# A minibinder against polyhydroxyalkanoic acid synthase from Burkholderiales: design review

The target is polyhydroxyalkanoic acid synthase from Burkholderiales, possibly a single domain of it.

Target sequence: MADLEIYRRHTFGLVAIRAIAFAWAEHAEDAYGMTCTYEEGELEDEVCFTRSGVQGRLVVTHNSLKMNARLGLMFYVLRDSIESEIIKKLDDLLENA

Starting binder sequence: PRRRATLAELRDEYEREQQGEHGAVVRKVRSVLRALARSTDVGSPRAIARFLIFFALLIERLQ

Here is the predicted structure of the unmutated complex.
């Protein structure tokens, strides 16, 4: 059972989301110390990412993105307060970036 | 069909694509993700959870 499951629709198309997902995976390796693999399929791509205490998959298609991850008990403690923090941070970073 | 590969194995292919039509959005994604990492302790479980959730929300905001 995944601790984190997120689904979002997008309008980028497969070529663009593929490039975005690869960039995300590179960043996960570079900044968060993850090990990632990338698989391109006919209609979807899959990034598998792992590190100590984290296992997950990011799946993208021409119009969707799905994130599944197991993060252990620490995520369980944090989950209720984290969304508002993330929204504020996103607003801040998009304004300054 | 494509193979499952490490990022190092695919990097040259995707670097070329990132300079093309979609380069601007990819560079924006990289810039924002780097800024997020600089503002947090990236080793903590909270920062990992934030990183994963942040990406999904960023995609929603960038379209």
């Amino acid at each position: 059972m995944a601790d984190l499951e997120i689904y979002r629709r997008h309008t980028f198309g497969l070529v663009a989301i593929r490039a975005i997902a690869f960039a995300w995976a590179e960043h996960a390796e570079d900044a968060y110390g993850m090990t990632c693999t990338y698989e391109e399929g006919e209609l979807e791509d899959e990034v598998c990412f792992t590190r100590s205490g984290v296992q997950g998959r990011l799946v993208v298609t021409h119009n969707s993105l799905k994130m599944n991850a197991r993060l252990g008990l620490m995520f369980y403690v944090l989950r209720d307060s984290i969304e508002s923090e993330i929204i504020k941070k996103l607003d801040d970073l998009l304004e300054n970036a | 069909p494509r193979r499952r590969a490490t990022l190092a194995e695919l990097r040259d292919e995707y670097e070329r694509e990132q300079q093309g039509e979609h380069g601007a959005v990819v560079r924006k994604v990289r810039s924002v993700l780097r800024a997020l990492a600089r503002s947090t302790d990236v080793g903590s479980p909270r920062a990992i959870a934030r990183f994963l959730i942040f990406f999904a929300l960023l995609i929603e905001r960038l379209q």

Structures and outcomes alike were computed, not measured: each verdict on binding is a model's prediction from the interface it built.

## 1. A5R

A5R, applied to this binder, was predicted to yield a binder of the target equivalent to the best design so far, which stayed as it was. Binder Ala5 lies in the N-terminal loop, where its backbone pairs with the backbone of target Tyr38. Arg5 kept that pairing and added no side-chain contact. The likely reason for the tie is that the backbone does the work here, so the side chain matters little.

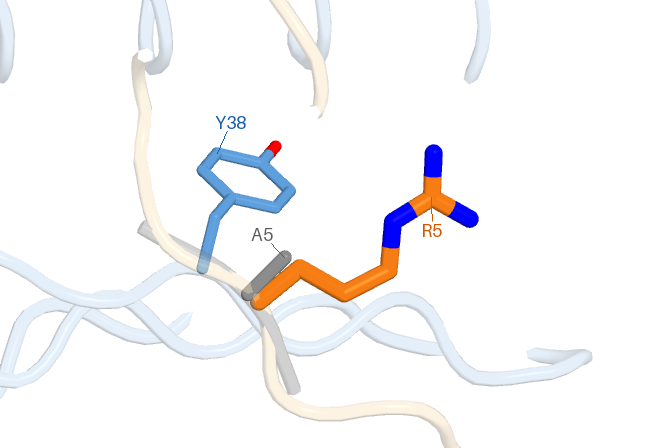
Close-up of A5R beside target Tyr38, with the old side chain in gray, the new one in orange and the target's residue in blue. Dashes in these pictures mark polar contacts in a single prediction; the text follows the consensus of the predictions, so the two can differ.

## 2. L52F

In the L52F variant, the interaction with the target was predicted to be preserved, and the mutation was not carried forward. Leu52, in the binder's third helix, packed on target Leu4, Trp24, Phe49, Met67 and Leu71. Phe52 kept all of these and also reached Met34, Val54 and Ala69. Both side chains are greasy, which suits this pocket, but the contacts do not explain why the wider reach brought no predicted gain.

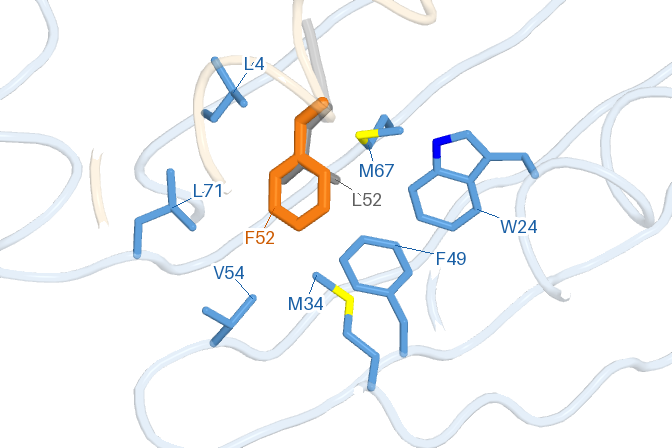
Close-up of L52F with target Leu4, Trp24, Met34, Phe49, Val54, Met67 and Leu71.

## 3. F54V

F54V was predicted to improve binding, and it became the best design so far. Phe54, in the third helix, had lain against target Ile86, Lys89, Leu90 and Leu93; Val54 kept only Ile86. Fewer contacts do not explain a better prediction. One inference is that the smaller side chain eased crowding. Elsewhere, the side chain of binder Lys28 gained a hydrogen bond to the backbone of target Leu94.

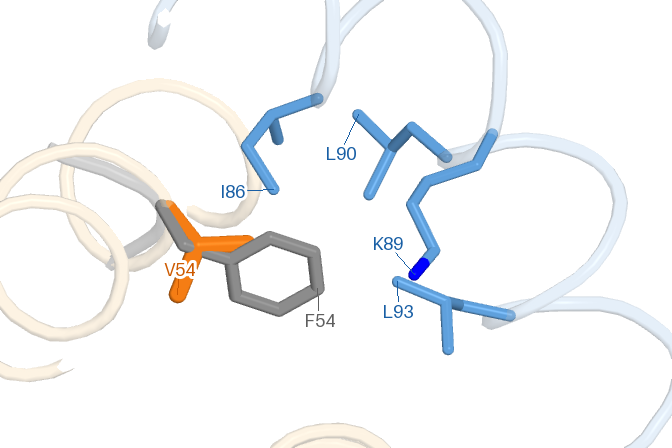
Close-up of F54V with target Ile86, Lys89, Leu90 and Leu93.

## 4. A5H

Predicted effect on affinity of A5H: none. The best design so far was kept. As with arginine at this loop position, His5 preserved the backbone pairing with target Tyr38 and made no side-chain contact of its own. The result fits the same inference: what this position offers the target comes from its backbone, which the mutation left in place.

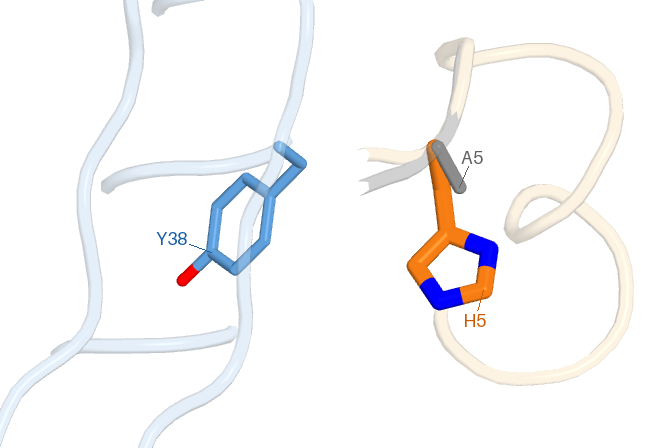
Close-up of A5H beside target Tyr38.

## 5. L10F, I48E and V54Y

Scoring of the L10F, I48E and V54Y mutant against the target placed it, by prediction, below the best design so far, so all three mutations were dropped. In the first helix, Phe10 kept Leu10's contacts with target Phe22 and Tyr38 and added Glu40. In the third, Glu48 still touched Arg51 and Val54 and gained a salt bridge with Arg51, while Tyr54 regained Lys89 and Leu93 beside Ile86. Every mutated position gained contacts, so these do not explain the loss, and the trio cannot be untangled.

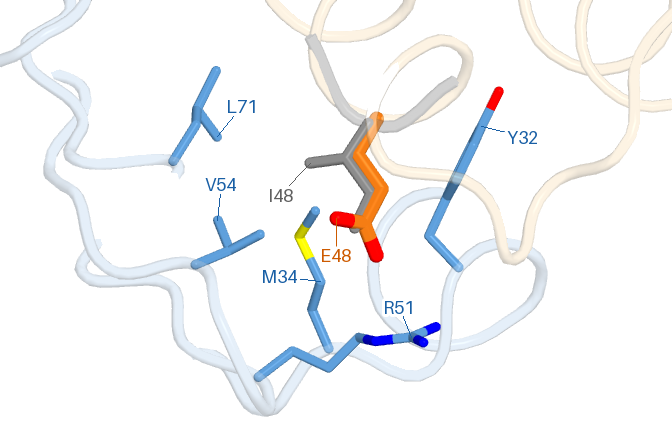
Close-up of I48E with target Tyr32, Met34, Arg51, Val54 and Leu71.

## 6. R4V, Q18I and V25S

R4V, Q18I and V25S, applied together to this binder, were predicted to yield a binder equivalent to the best design so far, which did not change. Arg4, in the N-terminal loop, had salt bridges with target Glu39 and Glu46 and a hydrogen bond to Thr37; Val4 merely rested on Glu39. Ile18 lost the side-chain hydrogen bond that Gln18 made to the backbone of Ala19. Ser25, in the second helix, kept only a faint touch on Phe12 and Ile20. Given so much lost contact, the tie is unexplained.

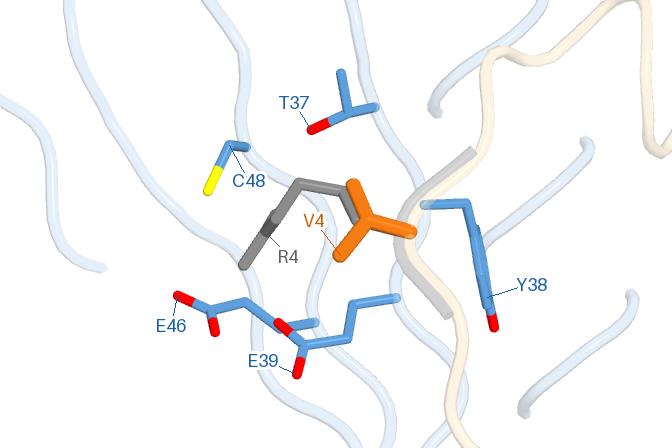
Close-up of R4V with target Thr37, Tyr38, Glu39, Glu46 and Cys48.

## 7. I59N

In the I59N variant, the interaction with the target was predicted to be weakened, and the mutation was rejected. Ile59, near the end of the third helix, packed on target His10 and Phe12. Asn59 held on to Phe12 and touched Leu65, but lost His10. The contact count hardly moved, so the likelier cause is polarity: asparagine is a poor match for a greasy patch that isoleucine suits.

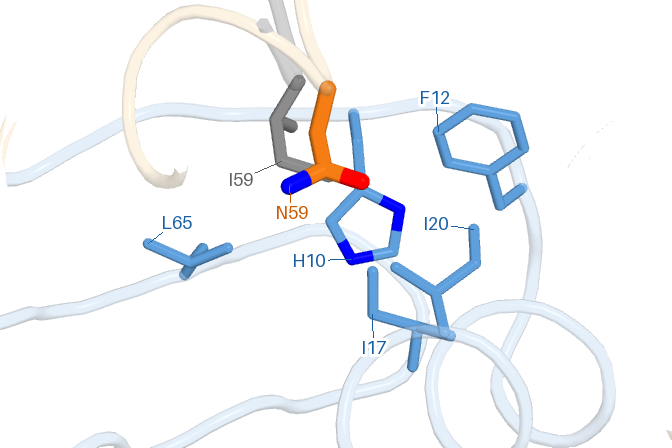
Close-up of I59N with target His10, Phe12, Ile17, Ile20 and Leu65.

## 8. L57M

L57M was predicted to have no effect on binding, and the best design so far stood. Leu57, in the third helix, packed on target Ile86. Met57 kept that contact and added Glu83 and Ile87. The two side chains are similar in size and both hydrophobic, which probably accounts for the even result.

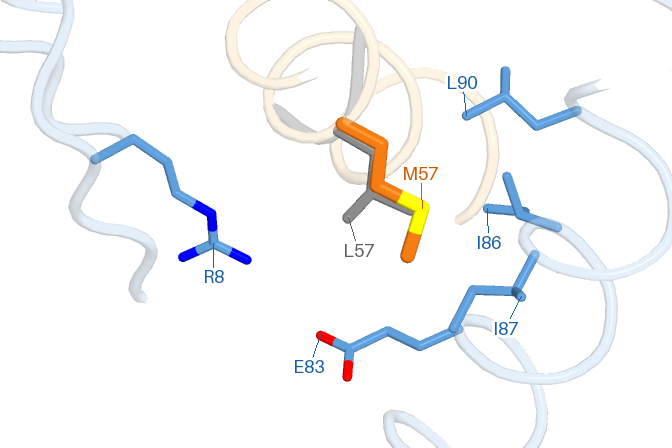
Close-up of L57M with target Arg8, Glu83, Ile86, Ile87 and Leu90.

## 9. F51K

Predicted effect on affinity of F51K: detrimental. It was not carried forward. Phe51, in the third helix, sat among target Trp24, His27, Ala28, Tyr32 and Met34. Lys51 kept only Tyr32. The probable reason is that a charged, flexible chain cannot replace an aromatic ring in this largely hydrophobic and aromatic setting.

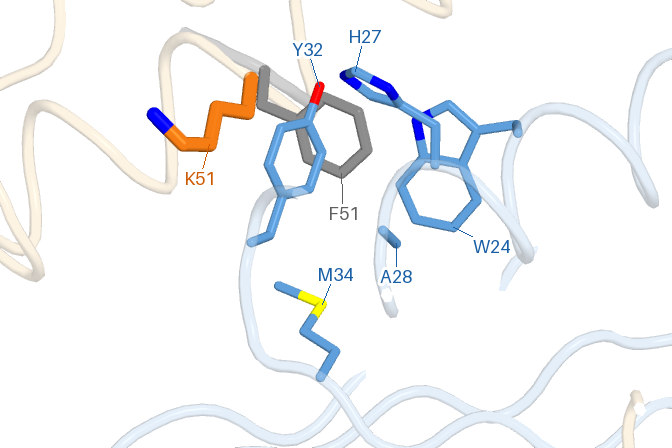
Close-up of F51K with target Trp24, His27, Ala28, Tyr32 and Met34.

## 10. Y14F, V42A and P45E

Scoring of the Y14F, V42A and P45E mutant against the target placed it, by prediction, above the best design so far, and all three mutations were carried forward. In the first helix, Phe14 gave up Tyr14's hydrogen bond to target Glu40 but still packed on Arg18, Phe22, Tyr38 and Glu40. Ala42, in the loop before the third helix, stayed against Tyr32. Glu45, at the start of that helix, packed on Gly72 and Met74, where Pro45 had no steady contact. This mutant alone cannot show which mutation mattered.

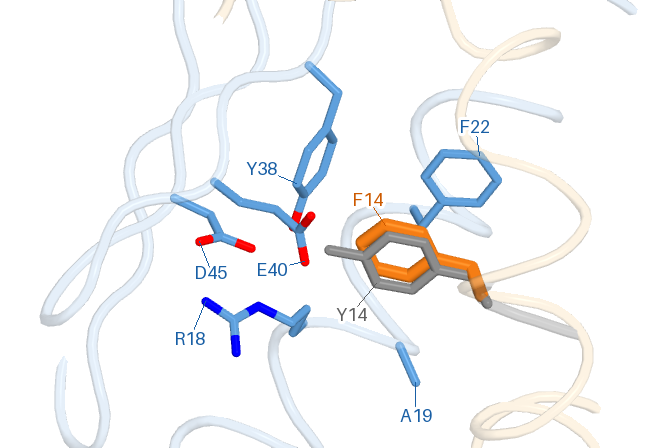
Close-up of Y14F with target Arg18, Ala19, Phe22, Tyr38, Glu40 and Asp45.

## 11. F14Y

F14Y, applied to this binder, was predicted to yield a looser binder of the target, so Phe14 stayed. This mutation reversed one of the previous three on its own. Tyr14 recovered the hydrogen bond to target Glu40 and still packed on Arg18, Phe22 and Tyr38, but no longer packed on Glu40. It thus isolates a predicted benefit of phenylalanine here, perhaps because the ring's packing counts for more than the added hydroxyl.

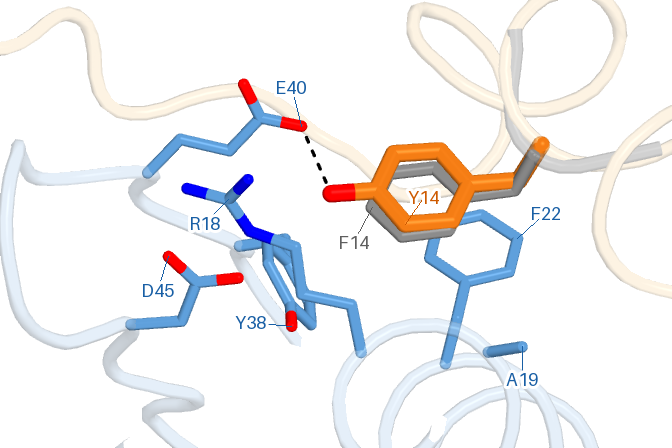
Close-up of F14Y with target Arg18, Ala19, Phe22, Tyr38, Glu40 and Asp45.

## 12. V29Y

In the V29Y variant, the interaction with the target was predicted to be greatly weakened, and the mutation was dropped. Val29, in the second helix, packed on target Ile20. Tyr29 kept that contact and added Trp24, yet binder Phe51 lost its contact with Met34. An added contact did not help; the likely problem is size, with a bulky ring forced into a space that suited valine.

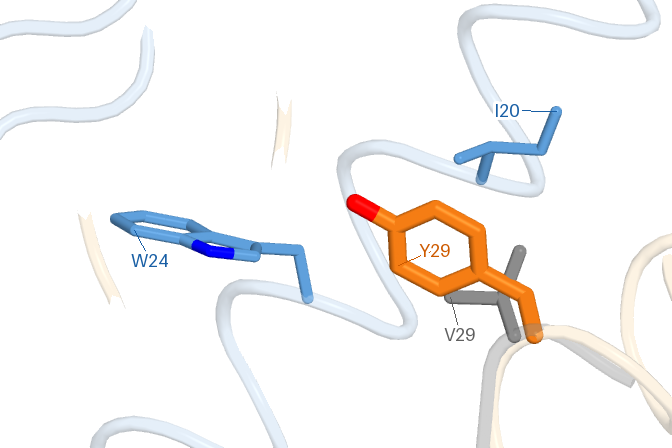
Close-up of V29Y with target Ile20 and Trp24.

## 13. L33S

L33S was predicted to weaken binding, and the best design so far was retained. Leu33, in the second helix, packed on target Trp24 and His27, while its backbone made a hydrogen bond to His27. Ser33 kept that bond and the His27 packing but lost Trp24. The small, polar serine probably gives up hydrophobic contact that the backbone bond cannot replace.

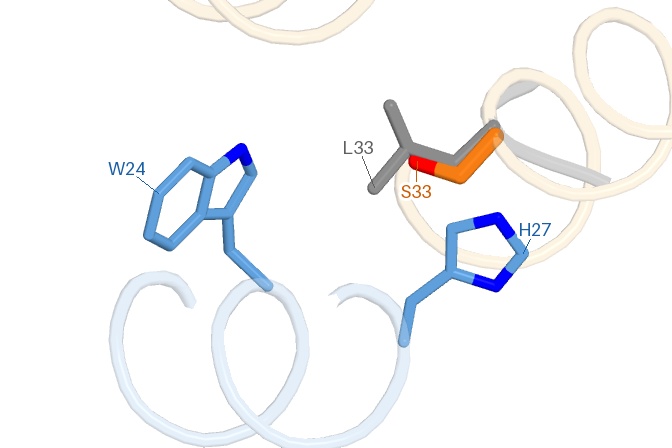
Close-up of L33S with target Trp24 and His27.

## 14. L62K

Predicted effect on affinity of L62K: detrimental. The mutation was not kept. Leu62, near the end of the third helix, packed on target Leu94. Lys62 had only a glancing touch on Leu94 and Phe12. A charged side chain beside these hydrophobic residues is the likely cost.

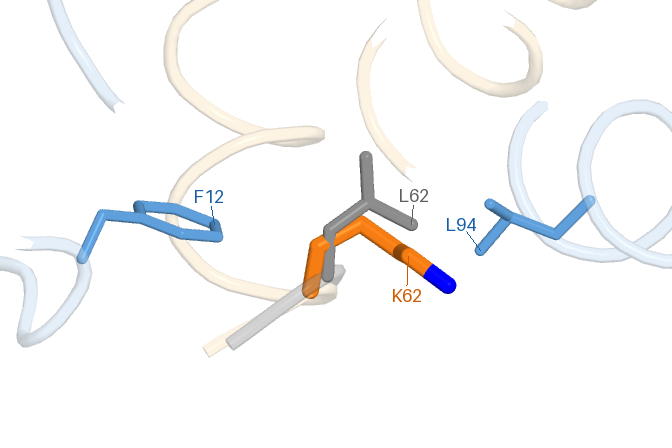
Close-up of L62K with target Phe12 and Leu94.

## 15. I53L

Scoring of I53L against the target placed it, by prediction, above the best design so far, and it was carried forward. Ile53, in the third helix, packed on target Leu4, Phe75, Ile82, Glu83 and Ile86. Leu53 kept the first three, gave up Glu83 and Ile86, and picked up Arg79. The two residues are equally greasy and differ only in branching, so a better fit is possible, but the contacts do not establish it.

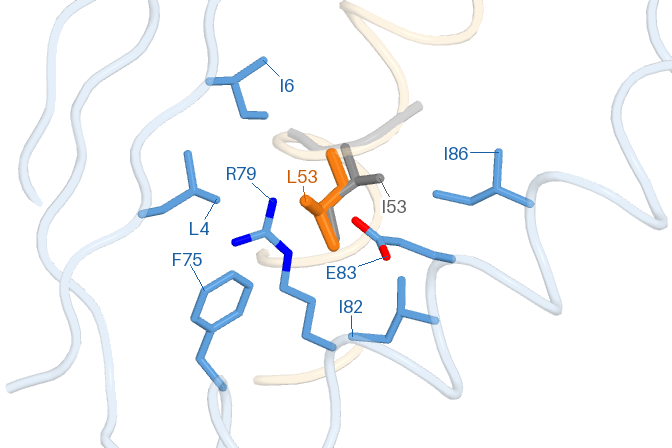
Close-up of I53L with target Leu4, Ile6, Phe75, Arg79, Ile82, Glu83 and Ile86.

## 16. R46E

R46E, applied to this binder, was predicted to yield a binder of the target equivalent to the best design so far, which was left unchanged. Arg46, early in the third helix, had a salt bridge with target Glu85, hydrogen bonds to Ser81, and packing on Ser81 and Ile82. Glu46 kept only Ile82 and put a like charge near Glu85. Charge alone would suggest a loss, so the contacts leave this tie unexplained.

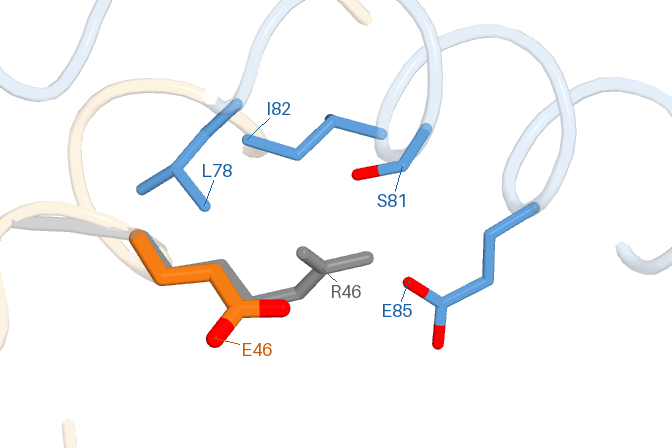
Close-up of R46E with target Leu78, Ser81, Ile82 and Glu85.

## 17. R4H, K28I and L33M

In the variant combining R4H, K28I and L33M, the interaction with the target was predicted to be greatly weakened, and none of the mutations was kept. His4 lost Arg4's salt bridges with target Glu39 and Glu46. Ile28, in the second helix, lost Lys28's side-chain hydrogen bonds to the backbone of Leu94 and Ala97. Met33 kept all of Leu33's contacts. The lost polar contacts may be to blame, but the mutations were not separated.

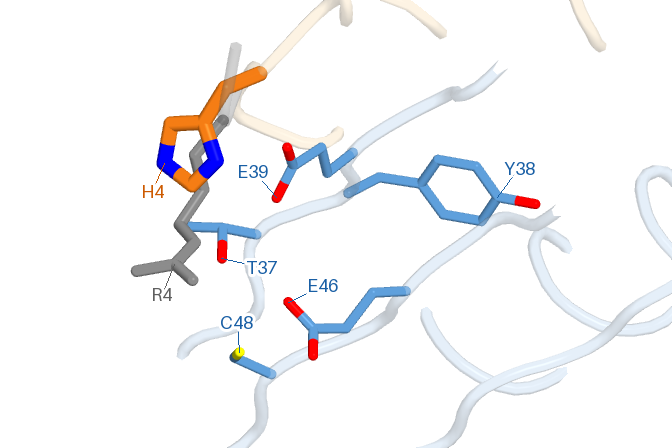
Close-up of R4H with target Thr37, Tyr38, Glu39, Glu46 and Cys48.

## The overall best design

The overall best was the I53L mutant, which also carries F54V, Y14F, V42A and P45E. It was predicted to bind far better than the starting design.

Final binder sequence: PRRRATLAELRDEFEREQQGEHGAVVRKVRSVLRALARSTDAGSERAIARFLLVFALLIERLQ

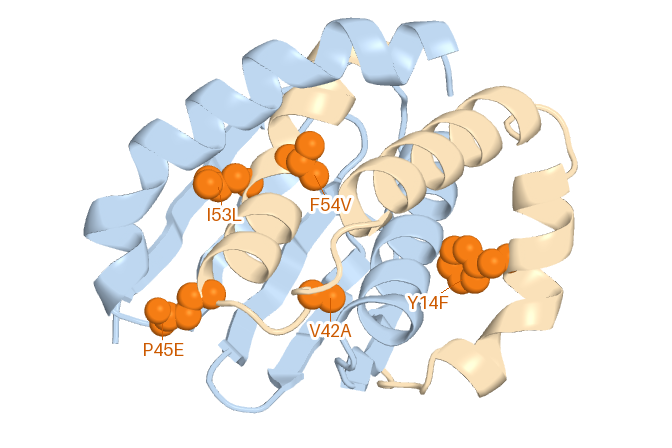
The whole final complex, with the target in pale blue, the binder in pale orange and the side chains that differ from the start as orange spheres.

## What this target wants from a binder

The predictions favor a hydrophobic face on the binder's second and third helices. Phe51 should stay aromatic among target Trp24, His27, Ala28, Tyr32 and Met34; lysine was predicted to be worse. Leu33, Ile59 and Leu62 should stay greasy, since serine, asparagine and lysine, respectively, were each predicted to weaken binding. Leu52 and Leu57 have some freedom within hydrophobic chemistry: phenylalanine and methionine came out level.

Shape matters too. Leucine was favored over isoleucine at 53, and valine over phenylalanine at 54. Tyrosine at 54 appeared only in a losing trio, so its own effect is unknown. Position 29 calls for something compact like valine, not tyrosine. At 14, phenylalanine was favored over tyrosine, even without the hydrogen bond to Glu40.

Position 5 serves through its backbone and tolerated both arginine and histidine. Position 46 accepted either charge.

Some questions remain open. Losing Arg4's salt bridges went unpunished in one trio but accompanied a large predicted loss in another, where Lys28 also changed; keeping both residues is the cautious choice. Ala42 and Glu45 arrived with Phe14, so their own contributions are unknown.

Above all, avoid placing polar or charged side chains in the greasy patches, or bulk where a small residue fits, and do not assume that more contacts mean a better prediction.